Interviewer: The target is a CHY-type domain-containing protein, with this sequence: MTAWENAGHQVALRGVRMDAHTRCAHYHSLIDVIALKHHCCGIYYPCHLCHGELAGHEAMPWPADKFDEPAVLCGVCSTQLSPAQYLEADSCPNCQALFNPGCKAHRHLYFEADSGS

The starting design is a 63-residue minibinder: SSNRRLYNAMSNLLRLMKQEGYFDDKDFTFESFAEILRELFGGWPKYELYLKIAPEAFKEFKQ

A model of the two together, with the target as the first chain:
């Protein structure tokens, strides 16, 4: 199992067998092109399983009162989005890369459910 | 408009597929593209909308 690499992005980024577009060993479809910042450590991971394998601590969902801060990375163009922006978007606002809608179905793993934003 | 954004998103997907070597196979057809769209988006609300715009995006990309 490959340790982490930044894959050419200008953020702290880790993933298991991650490619240049932040696809990983767990989610490697054409549209698995995002990484999510984990509030517990400030590091982007392509998915919760990557964090579980690499981080050595429990994941913390991104706080609802910080939904206007950058916490989603487009793996195609390196643009960062806030959770509020990401949850309303089907594709990257900068490069138009389509996002996997299944990642939003698992939003409770990454984003706090409180709507205090 | 939203149709323009969806068309651009389809064009981006086709560009990513080219980078992954899908078009190295000269038998890659619209039917193959449509099957990939079903695999990626089938069961999600916007799948039918993506299928509606996909033929034009595919034809233009192949030109």

How does it sit on the target?

Designer: All the structures and binding effects here are predictions, not measurements, and may be mistaken. The binder's first helix supplies much of the interface. Its Asn12 hydrogen-bonds to the backbone of target Cys95, and its Glu20 forms a salt bridge with target Arg23. Nonpolar and aromatic side chains from across the binder cover the target's Leu30, Ile31, Val76, Leu98 and Pro101, mostly loop residues, while binder Lys46 pairs with target Asp90.

Interviewer: Each trial is compared with the parent sequence, the best design so far. Take L6A with L40Y. Binder Leu6 has no lasting target contact, and Leu40 rests against target Leu30 and Ile31. Does the variant bind more or less avidly?

Designer: Far less avidly, the prediction says. No reliable bound arrangement emerges, so there are no new contacts to read. Tyrosine may be too bulky there, or losing Leu6 may loosen the binder's fold.

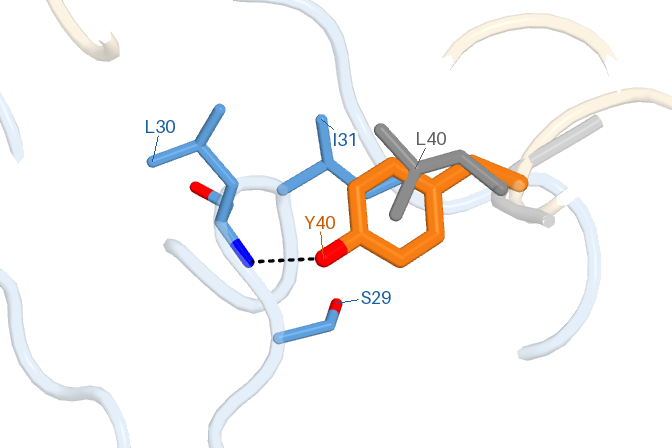
L40Y is shown near target Ser29, Leu30 and Ile31, with the old side chain gray, the new one orange and target residues blue. These views use one predicted model apiece and draw its polar contacts as dashes; the text follows the consensus of the predictions, so the two can differ.

Interviewer: Binder Ala9 touches target Leu98, and Asn12 lies against target Gln96 and Ala97 while bonding to Cys95. Should A9L with N12D go into affinity maturation?

Designer: No; the pair is predicted to undermine binding severely, and the binder cannot be placed with confidence. Aspartate lacks asparagine's hydrogen-bond donor, which could cost the backbone bond, though the larger leucine may also interfere.

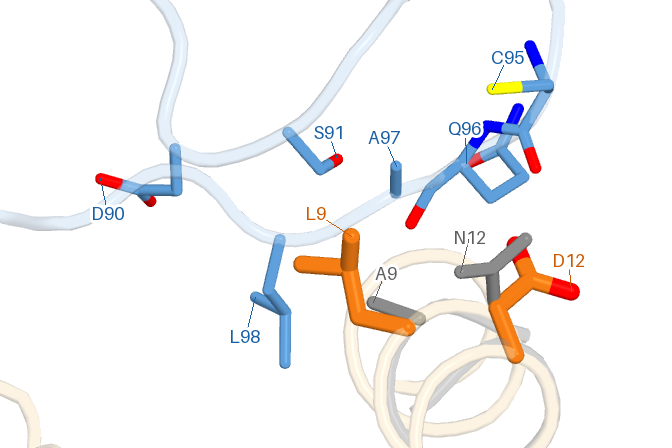
A9L and N12D are overlaid on the parent's pose, near target Ser91, Cys95, Gln96 and Leu98.

Interviewer: N12R with Y50E replaces that same asparagine and binder Tyr50, which leans on target Leu98. Does this variant enhance binding?

Designer: No, it sharply reduces predicted binding, leaving no dependable pose. Arginine may be too long for the backbone bond, and glutamate would suit a leucine neighbour poorly.

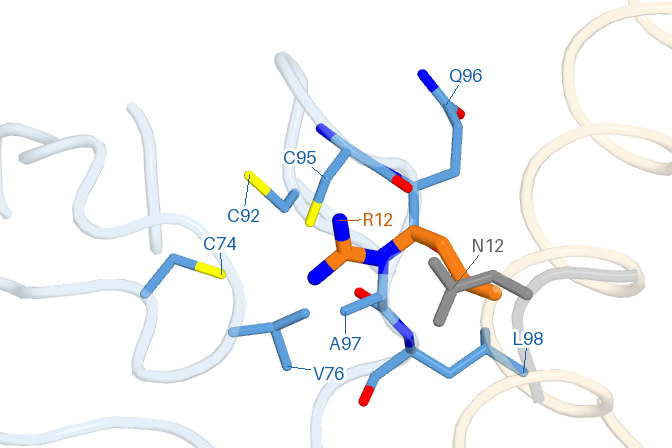
N12R is overlaid on the parent's pose, near target Val76, Cys95, Gln96 and Ala97.

Interviewer: Assess whether A9Q with I53A damages binding. Binder Ala9 touches only target Leu98, and Ile53 has no steady target partner.

Designer: It doesn't; predicted binding improves, and both changes enter the parent sequence. Gln9 keeps the Leu98 contact and hydrogen-bonds to target Asp90 and Ser91. Asp90 also gains a salt bridge from binder Arg5 and a hydrogen bond from binder Tyr50, while binder Tyr22 eases off target Leu30. This polar network is the likely benefit, since Ala53 makes no steady contact, but the two changes aren't separated.

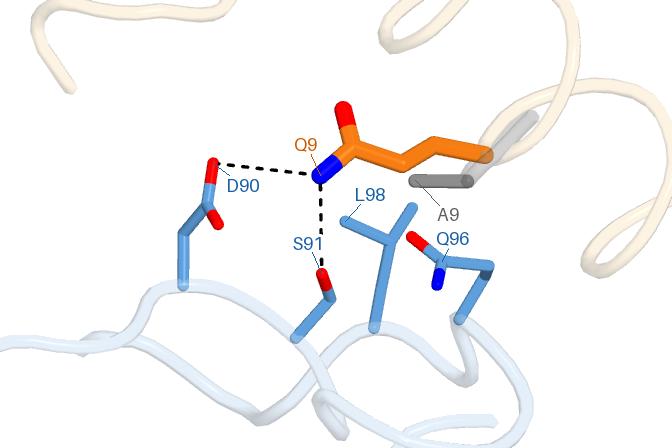
A9Q is shown with target Asp90, Ser91, Gln96 and Leu98.

Interviewer: Trp44, in a binder loop, covers target Pro101 and Gly102, while Leu49 in the third helix is off the interface. Does binding survive W44H with L49K intact?

Designer: No, it is predicted to weaken greatly. His44 reaches only Pro101, and Lys49 finds no target partner. The smaller ring could matter, or lysine could disturb the binder's own packing; this trial cannot distinguish them.

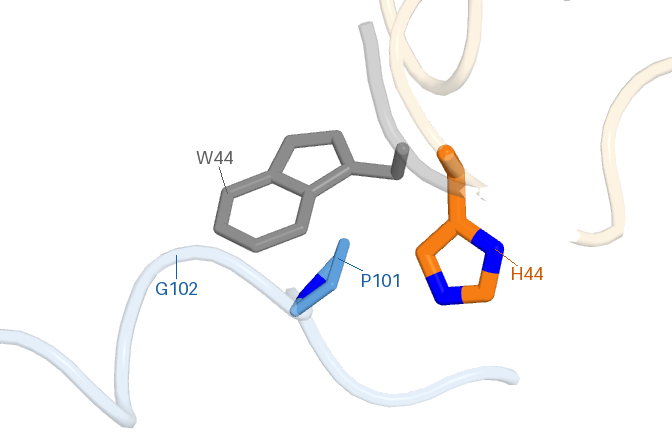
W44H is shown with target Pro101 and Gly102.

Interviewer: Binder Gln9 bonds to target Asp90 and Ser91. Binder Glu20 pairs with target Arg23, touches Leu30 and lies near the like-charged Asp19. After Q9R with E20D, is binding more or less avid?

Designer: Much less avid, as modelled. Arg9 forms a salt bridge with Asp90 and still bonds to Ser91, but binder Arg5 loses its own bridge to Asp90. Asp20 keeps the Arg23 bridge without the packing. Perhaps one arginine merely displaces another, while the shorter acid covers less surface.

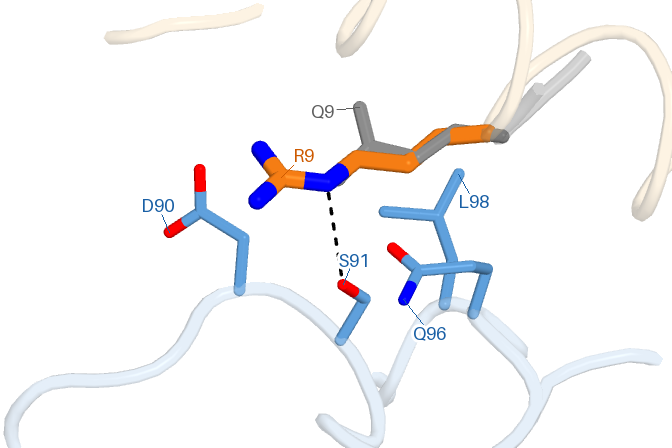
Q9R is shown with target Asp90, Ser91, Gln96 and Leu98.

Interviewer: Should Q9A with W44S go forward for maturation? It replaces the glutamine bonded to target Asp90 and Ser91, and the ring over target Pro101 and Gly102.

Designer: No; expected binding falls steeply. Ala9 retains only target Leu98, binder Arg5 loses its salt bridge, and Ser44 hardly reaches Pro101. Thinning two parts of the interface at once probably explains it.

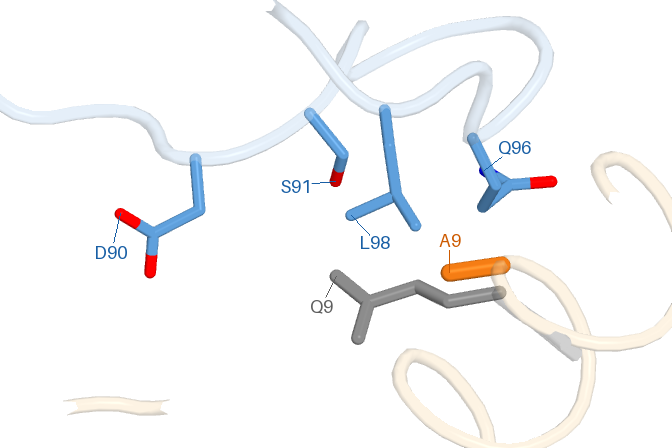
Q9A is shown with target Asp90, Ser91, Gln96 and Leu98.

Interviewer: Gln19, on the binder's first helix, grazes target His21, and Trp44 covers target Pro101 and Gly102. Does Q19E with W44H enhance binding?

Designer: Yes, it enhances predicted binding, and both changes join the parent sequence. Glu19 hydrogen-bonds to His21, plausibly the source of the gain. His44 touches only Pro101, and binder Lys46 packs less against target Asp90. Since histidine is acceptable here, L49K looks the likelier cause of the earlier drop.

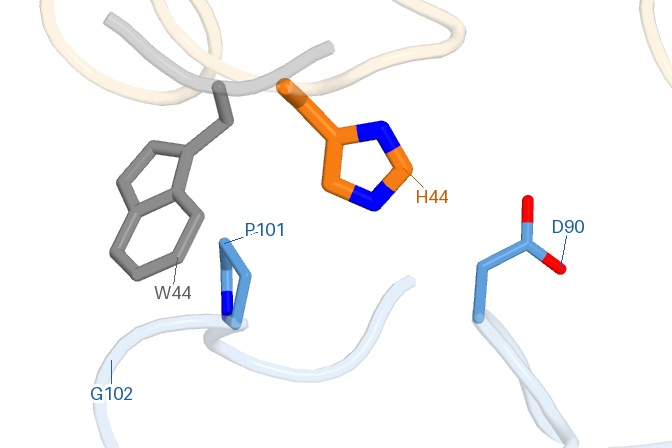
W44H is shown with target Asp90, Pro101 and Gly102.

Interviewer: Assess whether N12L with E19H harms binding. Binder Asn12 bonds to the backbone of target Cys95, and Glu19 to target His21.

Designer: It does; computed binding suffers. Leu12 still lies against target Gln96 and Ala97, and His19 against His21, but both hydrogen bonds disappear. Contact alone seems a poor substitute for them.

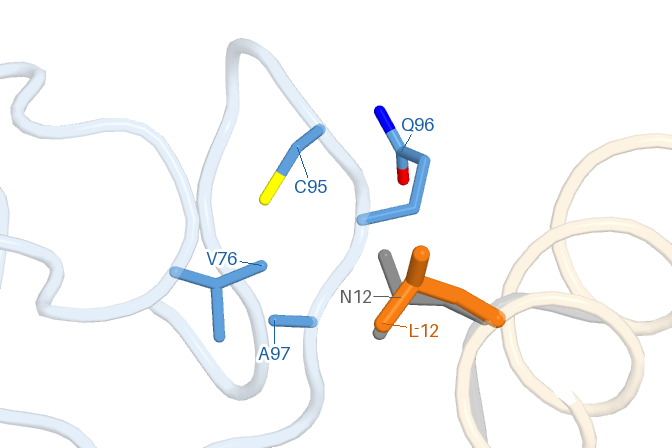
N12L is shown with target Val76, Cys95, Gln96 and Ala97.

Interviewer: Does binding come through E19D with Y22V intact? Binder Glu19 holds target His21, and the binder's loop residue Tyr22 just brushes target Leu30.

Designer: No, it weakens in the prediction. Asp19 makes no steady contact, probably being too short to reach His21, while Val22 still skims Leu30. Binder Leu16 also slips off target Val76, although binder Glu20 gains packing against target Arg23.

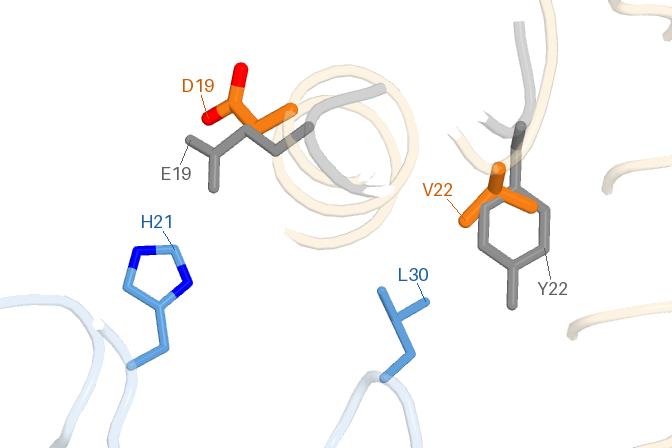
E19D and Y22V are shown with target His21 and Leu30.

Interviewer: Arg15, on the binder's first helix, grazes target Val76, and His44 sits on target Pro101. After R15W with H44F, does the binder hold on more or less avidly?

Designer: Apparently neither; predicted binding is about the same, so the parent sequence stays. Trp15 finds no lasting contact. Phe44 covers target Pro101 and Gly102, and binder Lys46 settles against target Asp90 again. The contacts don't explain why this brings no gain.

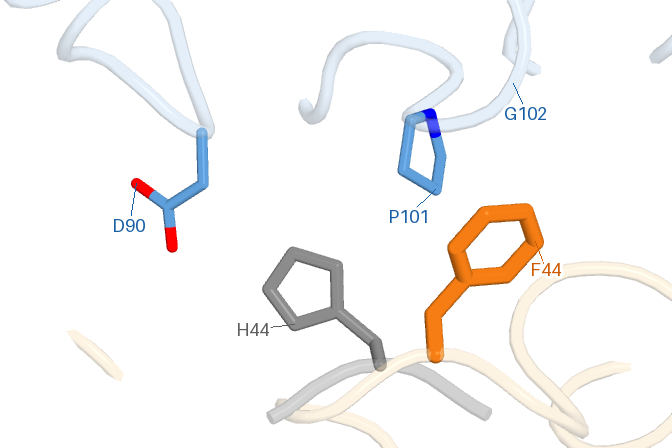
H44F is shown with target Asp90, Pro101 and Gly102.

Interviewer: Q9V with N12Y replaces the binder amides bonded to target Asp90, Ser91 and Cys95. Does that pair belong in a maturation round?

Designer: No; it is predicted to undermine binding badly, with no trustworthy placement of the binder. Valine's side chain cannot hydrogen-bond, and tyrosine is probably too large to stand in for asparagine.

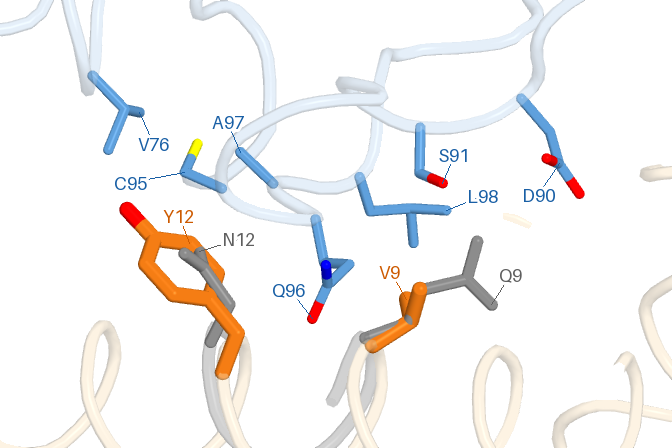
Q9V and N12Y are shown with target Asp90, Ser91, Cys95 and Gln96.

Interviewer: Binder Asn3 and Glu31, in the first and second helices, have no steady target contacts. Does N3E with E31D enhance binding?

Designer: No, modelled binding is essentially unaltered, and neither change is kept. The new residues don't engage the target either, which probably explains the tolerance.

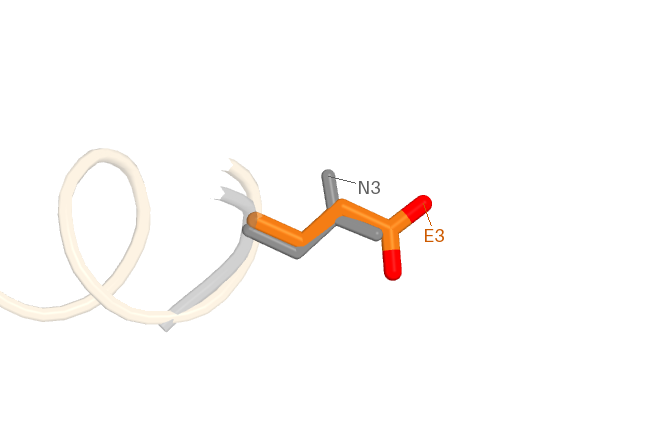
N3E is shown with no target residue near enough to draw.

Interviewer: Binder Leu40 now rests on target Ile31, while Tyr50 bonds to target Asp90 and leans on Leu98. Assess whether L40K with Y50H damages binding.

Designer: It does; predicted binding suffers heavily. Lys40 leaves Ile31, His50 loses the Asp90 bond and scarcely meets Leu98, and binder Glu19 loses its bond to target His21. A charged side chain probably fits poorly against the nonpolar Ile31.

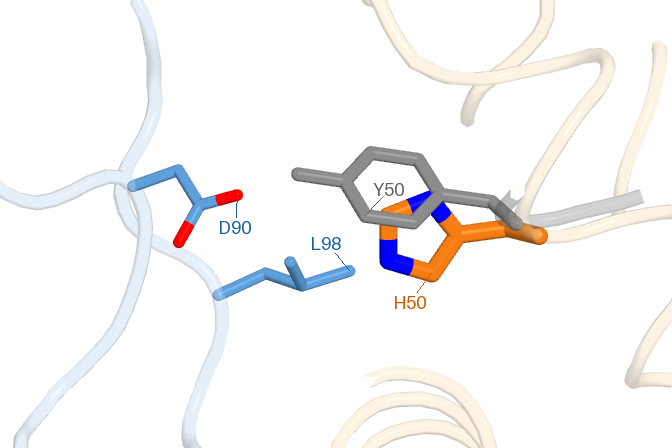
Y50H is shown with target Asp90 and Leu98.

Interviewer: Binder Leu13 and Glu20 both touch target Leu30, and Glu20 pairs with target Arg23. Does binding survive L13R with E20T?

Designer: No, it is expected to weaken drastically, and no convincing pose appears. Arginine would bring charge onto a nonpolar patch, and threonine cannot form the salt bridge. Either could be responsible.

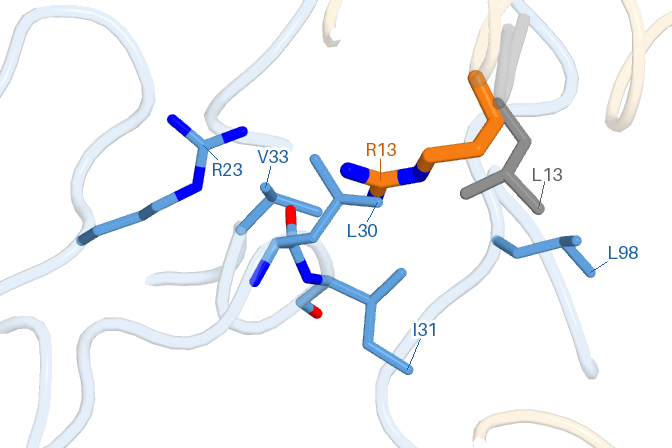
L13R is overlaid on the parent's pose, near target Arg23, Leu30, Ile31 and Leu98.

Interviewer: Binder Arg15 skims target Val76, and Tyr50 engages target Asp90 and Leu98. After R15M with Y50H, is binding more or less avid?

Designer: Less avid, by prediction. Met15 likewise only skims Val76. His50 keeps Leu98 but loses the Asp90 bond, probably lacking tyrosine's reach. Added packing, of binder Leu40 on target Leu30 and binder Lys46 on Asp90, apparently doesn't compensate.

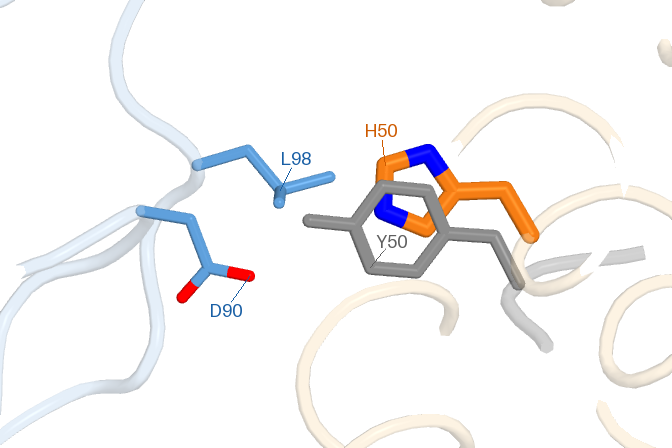
Y50H is shown beside target Asp90 and Leu98.

Interviewer: Which design comes out best overall?

Designer: The one carrying A9Q, Q19E, W44H and I53A. It is predicted to bind far better than the start, with a confidently modelled interface. Its sequence is: SSNRRLYNQMSNLLRLMKEEGYFDDKDFTFESFAEILRELFGGHPKYELYLKAAPEAFKEFKQ

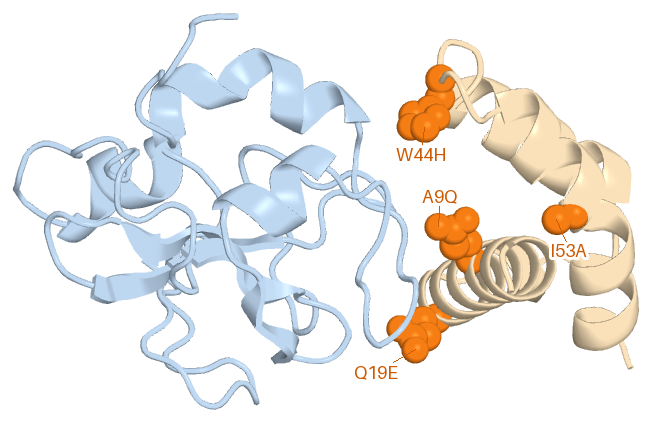
The whole final complex has the target in pale blue and the binder in pale orange, with side chains that differ from the start as orange spheres.

Interviewer: So what does this target want from a binder?

Designer: The predictions favor polar side chains with suitable reach around a nonpolar centre. On the binder's first helix, that means Gln9 for target Asp90 and Ser91, Asn12 for the target's Cys95 backbone, Glu19 for target His21 and Glu20 for target Arg23. Binder Tyr50 and Lys46 also engage Asp90, and binder Arg5 ends up bonded to Ser91.

For the centre, they favor keeping binder Leu13 and Met17 on target Leu30, Leu16 on target Val76, and Leu40 and Phe41 on target Ile31, though Leu16, Met17 and Phe41 are never varied. Binder position 44 seems to accept several rings over target Pro101.

They disfavor replacing Asn12, shortening the glutamates at 19 and 20, giving up the hydrogen bonds of Gln9 or Tyr50, and putting charge in place of binder Leu13, Leu40 or Leu49. Because the changes all come in pairs, each of these single-position lessons is an inference.